# Tuning an antibody Fv against a DDE-type integrase

A tyrosine sits midway along a strand of this target, a DDE-type integrase/transposase/recombinase from Actinomycetes, with an aspartate beside it and a helix close by. The binder is an antibody Fv facing that surface.

Target: MHDDPMQREFVTPAPNELWFSDITEHWTGEGKLYLCAVKDVFSNRIVDYSIDAQMTSSLAVSALNNAVLRRRDVAGCALHTDRGSPFRSRELQRALTGHRMTGSIGRDGA

Starting Fv: VH: QVQLVQSGAEVVKPGASVKVSCKASGYTFEIHAIHWVRQAPGQGLEWIGSIIIIIGETNYAQKFQGRATLTVDTSISTAYMELSRLRSDDTAVYYCTRESGSRKRGMDVWGKGTTVTVSS VL: DIVMTQTPLSLSVTPGQPASISCKSSQSLESLSGFSGLSWYLQKPGQSPQSLIYKESNRFSGVPDRFSGSGSGTDFTLKISRVEAEDVGVYYCGQSFGLLTTFGSGTKVEIK

Predicted structure:
Amino acid sequence: MHDDPMQREFVTPAPNELWFSDITEHWTGEGKLYLCAVKDVFSNRIVDYSIDAQMTSSLAVSALNNAVLRRRDVAGCALHTDRGSPFRSRELQRALTGHRMTGSIGRDGA
Amino acid sequence: QVQLVQSGAEVVKPGASVKVSCKASGYTFEIHAIHWVRQAPGQGLEWIGSIIIIIGETNYAQKFQGRATLTVDTSISTAYMELSRLRSDDTAVYYCTRESGSRKRGMDVWGKGTTVTVSS
Amino acid sequence: DIVMTQTPLSLSVTPGQPASISCKSSQSLESLSGFSGLSWYLQKPGQSPQSLIYKESNRFSGVPDRFSGSGSGTDFTLKISRVEAEDVGVYYCGQSFGLLTTFGSGTKVEIK
Repeated sequence: MHDDPMQREFVTPAPNELWFSDITEHWTGEGKLYLCAVKDVFSNRIVDYSIDAQMTSSLAVSALNNAVLRRRDVAGCALHTDRGSPFRSRELQRALTGHRMTGSIGRDGA
Repeated sequence: QVQLVQSGAEVVKPGASVKVSCKASGYTFEIHAIHWVRQAPGQGLEWIGSIIIIIGETNYAQKFQGRATLTVDTSISTAYMELSRLRSDDTAVYYCTRESGSRKRGMDVWGKGTTVTVSS
Repeated sequence: DIVMTQTPLSLSVTPGQPASISCKSSQSLESLSGFSGLSWYLQKPGQSPQSLIYKESNRFSGVPDRFSGSGSGTDFTLKISRVEAEDVGVYYCGQSFGLLTTFGSGTKVEIK
């Protein structure tokens, strides 16, 4: 059984309970850029995103803050991320706490 | 310089569809979201929807869900808005506009508009 | 949906005098971390809209410094310190933060 795409079906009973975030690289005419996207598991929809030339904690914090502004009532929401360094930062953890969210770090492909 | 060049005016019958194009130049097309906004004669601005090109995500105002379809062709840096089942109250100028960036937000460049007239 | 309400609906201003336009949102535009994304646009007669302000108070490139924006929460203001003839048109606020956008009803500015 090929299990790598099979975990696509995390199910939650309501929006804003579990969000996924990941950072991808994009090569453009302006050079390499990083995109951080936040997705709500309930709807499988992108909540918001950020783009930067550098893969720093501010990239992840910006994406989180954009997503929180969009959704408003996020207390208790968990943000699941890979093990990338922007997601392990104290800045991101401080932002999560300020939004009354929690973080978890996946082991599925970081 | 950064430009958005829109297709020409259209006159269409009720019940038909229209597809407006928006060709971008002077910037990296895929990293800026494209929004579509219309303005009926004598009225204010009405947001139709957006396409976040780099991730392929579309979003629509509730009023246009199911009637509007936003697409892109990145090989020619062109965005499209298709509106179906047209009625006379869809008569408006349709603008494409570029979102400035994920941190600034807001629309920084506007097309000149495409007049769509729905006439029986 | 967030409703954006602008006042006044129209202004008639003597050249060289200040003008002030208010925009109120039906819900706070601030996140828990105090960030919001309110923008201002000008549509001159017969033209497409042009962009003035992003994130409440930041001018887009090329926008004269006589335009200033302020506000937070639900209350936002655009000020023109000295209105010039080229400033005639309809001003719109818009919240374009996140993936959905709504515009205010517009404020028409005319010269006396």

All structures and effects here are computed predictions rather than measurements. Binder residues are marked HC (heavy chain) or LC (light chain), unmarked residues are the target's, and numbering is sequential along each chain. Each mutant is compared with the working design, the best so far.

## 1. CDR-H2 and CDR-L1

HC Glu57→Gly with LC Ser31→Asn ranks far worse than the starting Fv, which stays. HC Glu57 forms a salt bridge with Arg45 and rests against Ile46, while LC Ser31 touches helical Leu69. Glycine gives up both charge and packing, a plausible cost, but the mutant has no reliable pose to check.

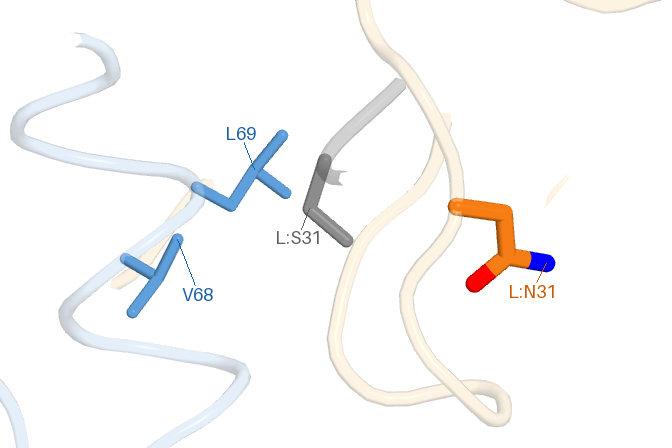
LC Ser31→Asn near Val68 and Leu69, overlaid on the earlier pose, with the old side chain gray, the new one orange and target residues blue. In every panel, a dashed line is a polar contact in that particular model; the description keeps to bonds found in a majority of the models.

## 2. CDR-H3 and CDR-L3

HC Arg103→Ser plus LC Phe97→Leu scores below the working design and is dropped. Serine cannot replace the arginine's salt bridge to Asp52, and leucine offers less surface than the ring lying against Asn66 and Leu69. Either could matter, as the new pose is uncertain.

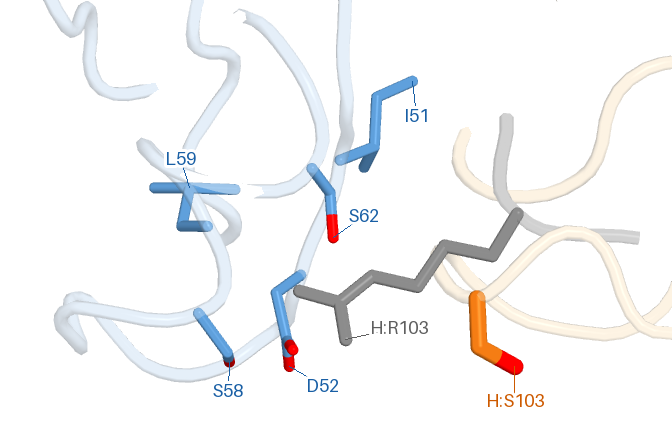
HC Arg103→Ser with Asp52, Ser58 and Ser62.

## 3. CDR-H1 and CDR-L1

Pairing HC Ile31→Gly with LC Leu32→Tyr is computed to be favorable, and both carry forward. The larger LC side chain trades His99 for Ala75 and Arg100. Glycine surrenders most of the packing on Leu33 and Ile51, but HC Ile54 picks up Leu33, perhaps compensating. The gain comes despite losing the HC Arg103 bridge to Asp52.

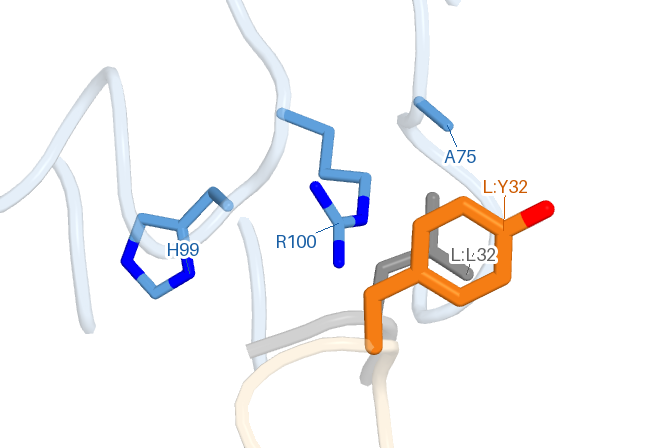
LC Leu32→Tyr among Ala75, His99 and Arg100, with the old binder overlaid on the new pose.

## 4. CDR-L1 and CDR-L3

With LC Ser36→Arg and LC Leu99→Tyr, the mutant ranks better and becomes the working design. LC Leu99 has no consistent partner by now, whereas tyrosine lies against Arg45 and Arg70 and hydrogen-bonds to Arg71. Aromatic rings suit arginine's flat end, which may help. LC position 36 only grazes Leu69 either way. Elsewhere, HC Arg103 regains Asp52, while HC Glu30 approaches the like-charged Glu30 of the target.

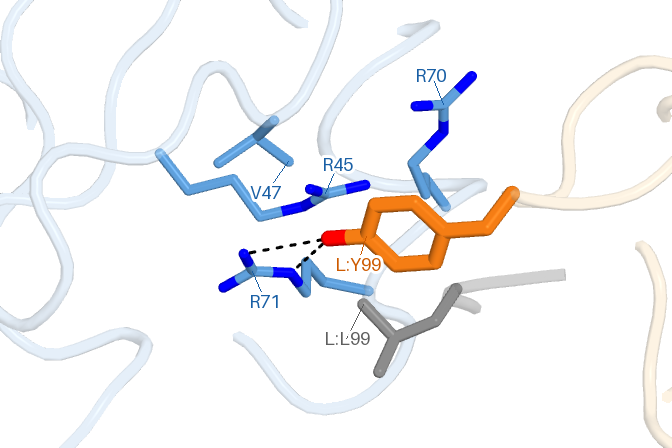
LC Leu99→Tyr with Arg45, Arg70 and Arg71.

## 5. CDR-H1 and CDR-L1

HC Tyr27→Pro and LC Phe35→Ile together score below the working design, so neither stays. Isoleucine keeps the ring's contact with Asn65 and adds Leu69. HC position 27 hardly meets the target, but its neighbor HC Thr28 loses its packing on Thr28, Glu30 and Leu33. Proline's restricted backbone may be reshaping that loop.

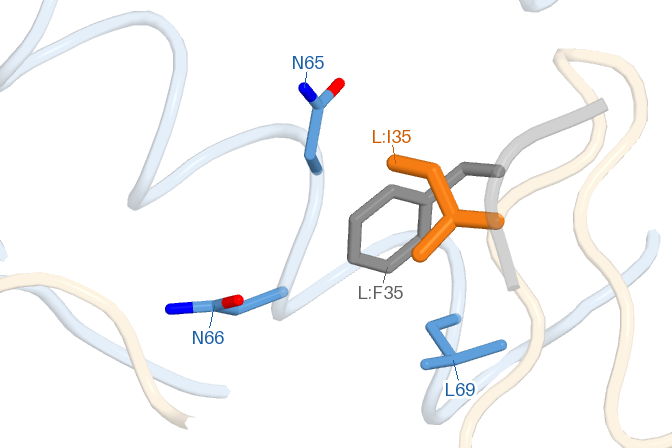
LC Phe35→Ile beside Asn65, Asn66 and Leu69.

## 6. CDR-H1 and CDR-L1

HC Thr28→Ser with LC Ser33→Asn is computed to be strongly unfavorable and is discarded. Without threonine's methyl group, HC position 28 only brushes Thr28, Glu30 and Leu33. LC Asn33 keeps its contact with His99 and adds a hydrogen bond there. As in the previous mutant, the lost packing is a suspect, though it is not tested alone.

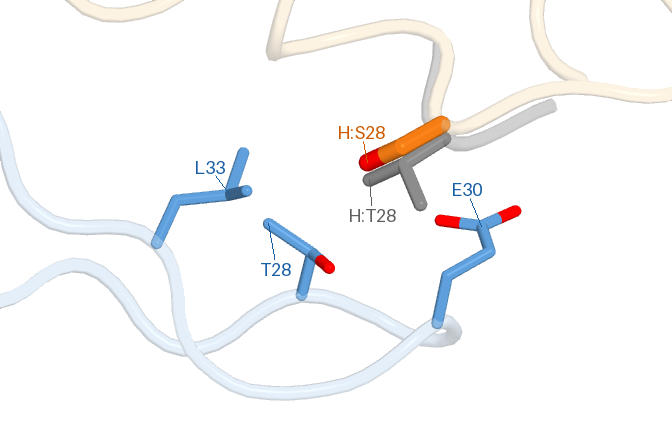
HC Thr28→Ser facing Thr28, Glu30 and Leu33.

## 7. CDR-H1 and CDR-H3

The mutant carrying HC Glu30→Asn and HC Arg105→Ser ranks far worse and is set aside. Asparagine removes a negative charge near the target's Glu30, which ought to be harmless. HC Arg105, however, pairs with Asp48, hydrogen-bonds to the Tyr49 backbone and touches Asn66, all hard for short serine to replace. That seems the likelier cost, although the model finds no dependable pose.

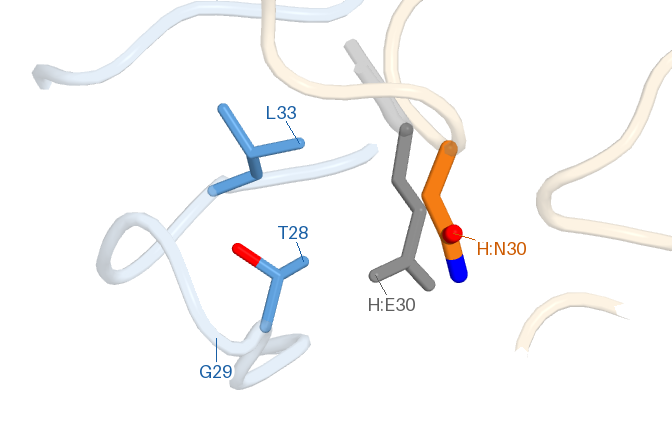
HC Glu30→Asn near Thr28, Gly29 and Leu33.

## 8. CDR-H2

HC Ile52→Asn plus HC Ile55→Asn scores far below the working design, and both isoleucines stay. HC Ile52 sits against Tyr49 and HC Ile55 against Ile46. The mutant cannot be placed with confidence, but polar amides are probably poor partners for these largely nonpolar strand residues.

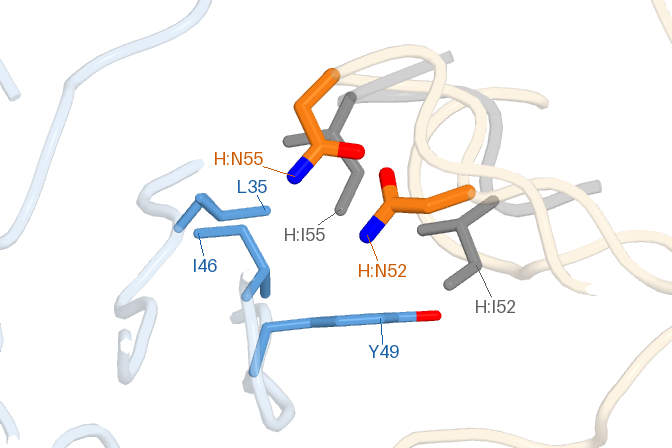
HC Ile52→Asn and HC Ile55→Asn with Leu35, Ile46 and Tyr49.

## 9. CDR-H1 and CDR-L1

Combining HC Glu30→Thr with LC Phe35→Tyr is computed to be unfavorable, leaving the working design unchanged. Threonine still touches Thr28 and removes the like-charge pairing, while the LC ring, now bearing a hydroxyl, shifts from Asn65 to Leu69. These contacts do not clearly explain the drop.

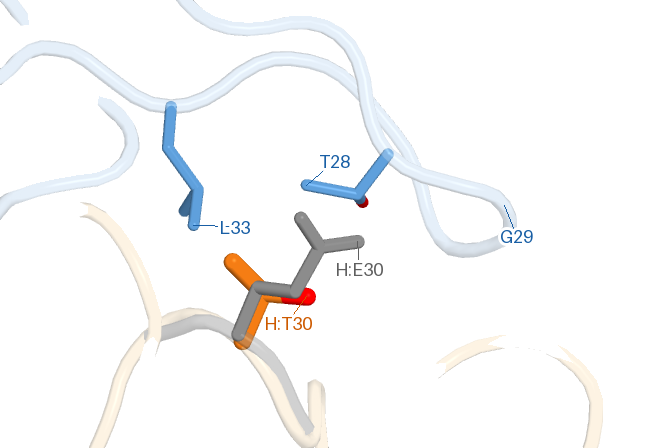
HC Glu30→Thr near Thr28, Gly29 and Leu33.

## 10. CDR-H1, CDR-H2 and CDR-L3

HC Glu30→Leu, HC Glu57→Asp and LC Phe97→Ile together rank better, and all are kept. Leucine meets Thr28 without a repelling charge. Asparagine and threonine also remove that charge in mutants that rank worse, so leucine's nonpolar bulk or the accompanying substitutions may be the difference. HC Asp57 settles against Ile46, which the glutamate by now only skims, and LC Ile97 retains Leu69. HC Ile55 also gains Leu35, and LC Tyr32 moves from Arg100 to His99.

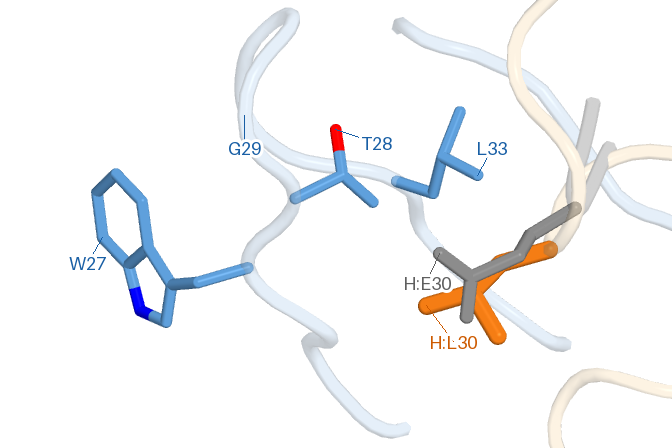
HC Glu30→Leu with Trp27, Thr28 and Leu33.

## 11. CDR-H3 and CDR-L1

HC Arg103→Tyr with LC Tyr32→Ser ranks far worse and is not retained. The arginine's salt bridge to Asp52 and hydrogen bond to Ser58 give way to a ring resting on Ser62. LC Ser32 hydrogen-bonds to His99 but loses the packing on Gly98 and His99. HC Glu99 also loses its bond to Tyr49, and CDR-H2 sheds contacts, suggesting that the disturbance spreads.

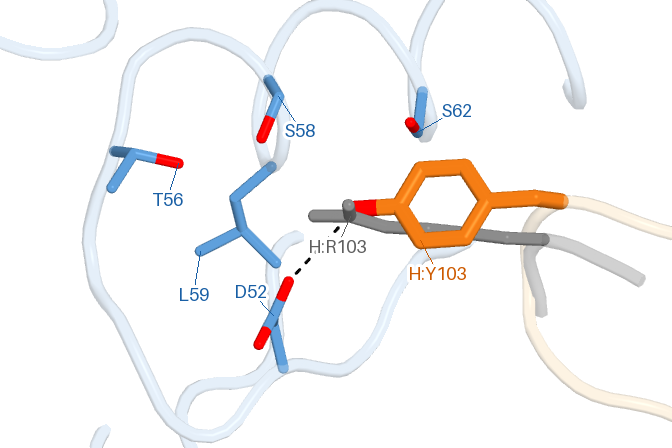
HC Arg103→Tyr with Asp52, Ser58 and Ser62.

## 12. CDR-H2 and CDR-L1

HC Ile54→Lys plus LC Glu30→Met scores far below the working design, which stands. HC Ile54 nestles among His26, Leu33, Leu35 and Ile51, whereas LC Glu30 makes only glancing contact with Leu69. No trustworthy pose emerges, but burying a charge in that mostly hydrophobic patch would probably be costly.

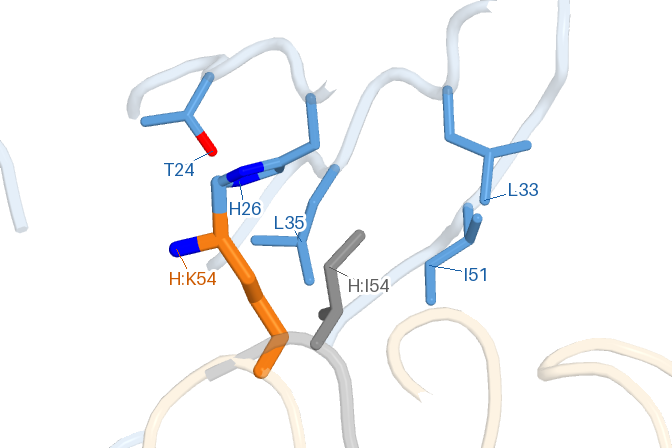
HC Ile54→Lys among His26, Leu33, Leu35 and Ile51.

## 13. CDR-H2 and CDR-L3

HC Ile54→Met with LC Tyr99→Leu scores above the working design and replaces it. Methionine, flexible and uncharged, keeps the same partners as isoleucine and may fit them more easily. LC Tyr99 has by now shifted to Asp48 and Tyr49, with hydrogen bonds to Arg70 and the Ile46 backbone. The restored leucine keeps only the packing on Asp48 and Tyr49, so those bonds appear dispensable here.

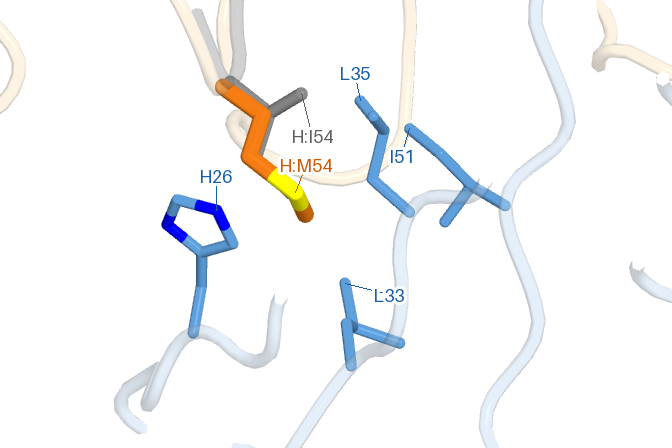
HC Ile54→Met among His26, Leu33, Leu35 and Ile51.

## 14. CDR-H2 and CDR-L3

HC Asp57→Glu with LC Gly98→Arg is computed to be strongly unfavorable, so neither is adopted. The longer acid keeps Ile46 but loses the salt bridge aspartate now makes with Arg45. LC Gly98 just brushes Asp48, whereas arginine packs against Leu69 and Arg70 and hydrogen-bonds to their backbone. It also brings positive charge close to Arg72. That repulsion, the lost bridge or both may outweigh the added contacts.

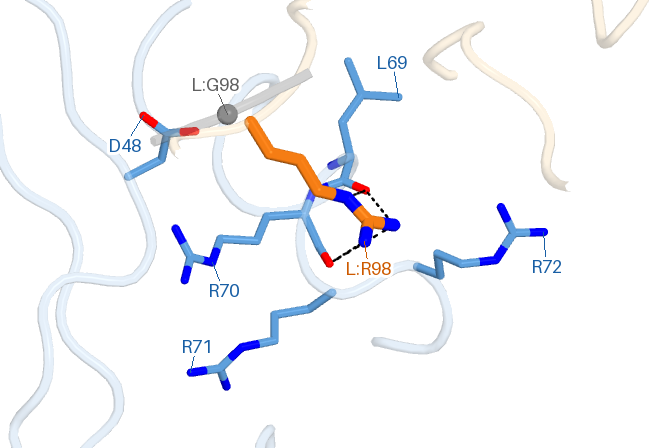
LC Gly98→Arg near Leu69, Arg70 and Arg72.

## The resulting Fv

Mutant 13 is the best overall, ranking far better than the start with a confidently predicted interface. It differs at HC Leu30, HC Gly31, HC Met54, HC Asp57, LC Tyr32, LC Arg36 and LC Ile97.

Final Fv: VH: QVQLVQSGAEVVKPGASVKVSCKASGYTFLGHAIHWVRQAPGQGLEWIGSIIIMIGDTNYAQKFQGRATLTVDTSISTAYMELSRLRSDDTAVYYCTRESGSRKRGMDVWGKGTTVTVSS VL: DIVMTQTPLSLSVTPGQPASISCKSSQSLESYSGFRGLSWYLQKPGQSPQSLIYKESNRFSGVPDRFSGSGSGTDFTLKISRVEAEDVGVYYCGQSIGLLTTFGSGTKVEIK

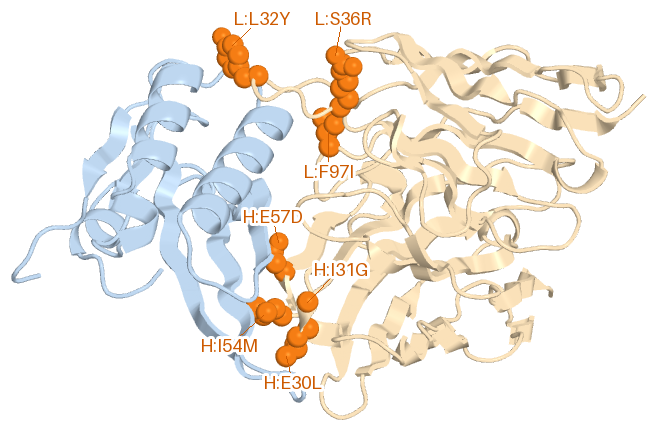
The final complex, with the target pale blue, the binder pale orange and side chains that differ from the start as orange spheres.

## What this target wants

Every mutant combines substitutions, so individual preferences remain inferences. On the strands, the predictions favor nonpolar CDR-H2 side chains: HC Ile52 against Tyr49, HC Ile55 against Leu35, and methionine or isoleucine at HC position 54 in the patch formed by His26, Leu33, Leu35 and Ile51. Around that core they favor complementary charges, with HC Arg105 at Asp48, HC Arg103 at Asp52 and HC Asp57 at Arg45.

At the edges, the favored arrangement puts HC Thr28 and HC Leu30 on the Thr28 loop, LC Phe35 and LC Ile97 on Leu69, and LC Tyr32 on Gly98 and His99. The predictions argue against polar or charged replacements for the CDR-H2 isoleucines, giving up either CDR-H3 arginine, trimming HC Thr28, or placing arginine at LC position 98 beside Arg72.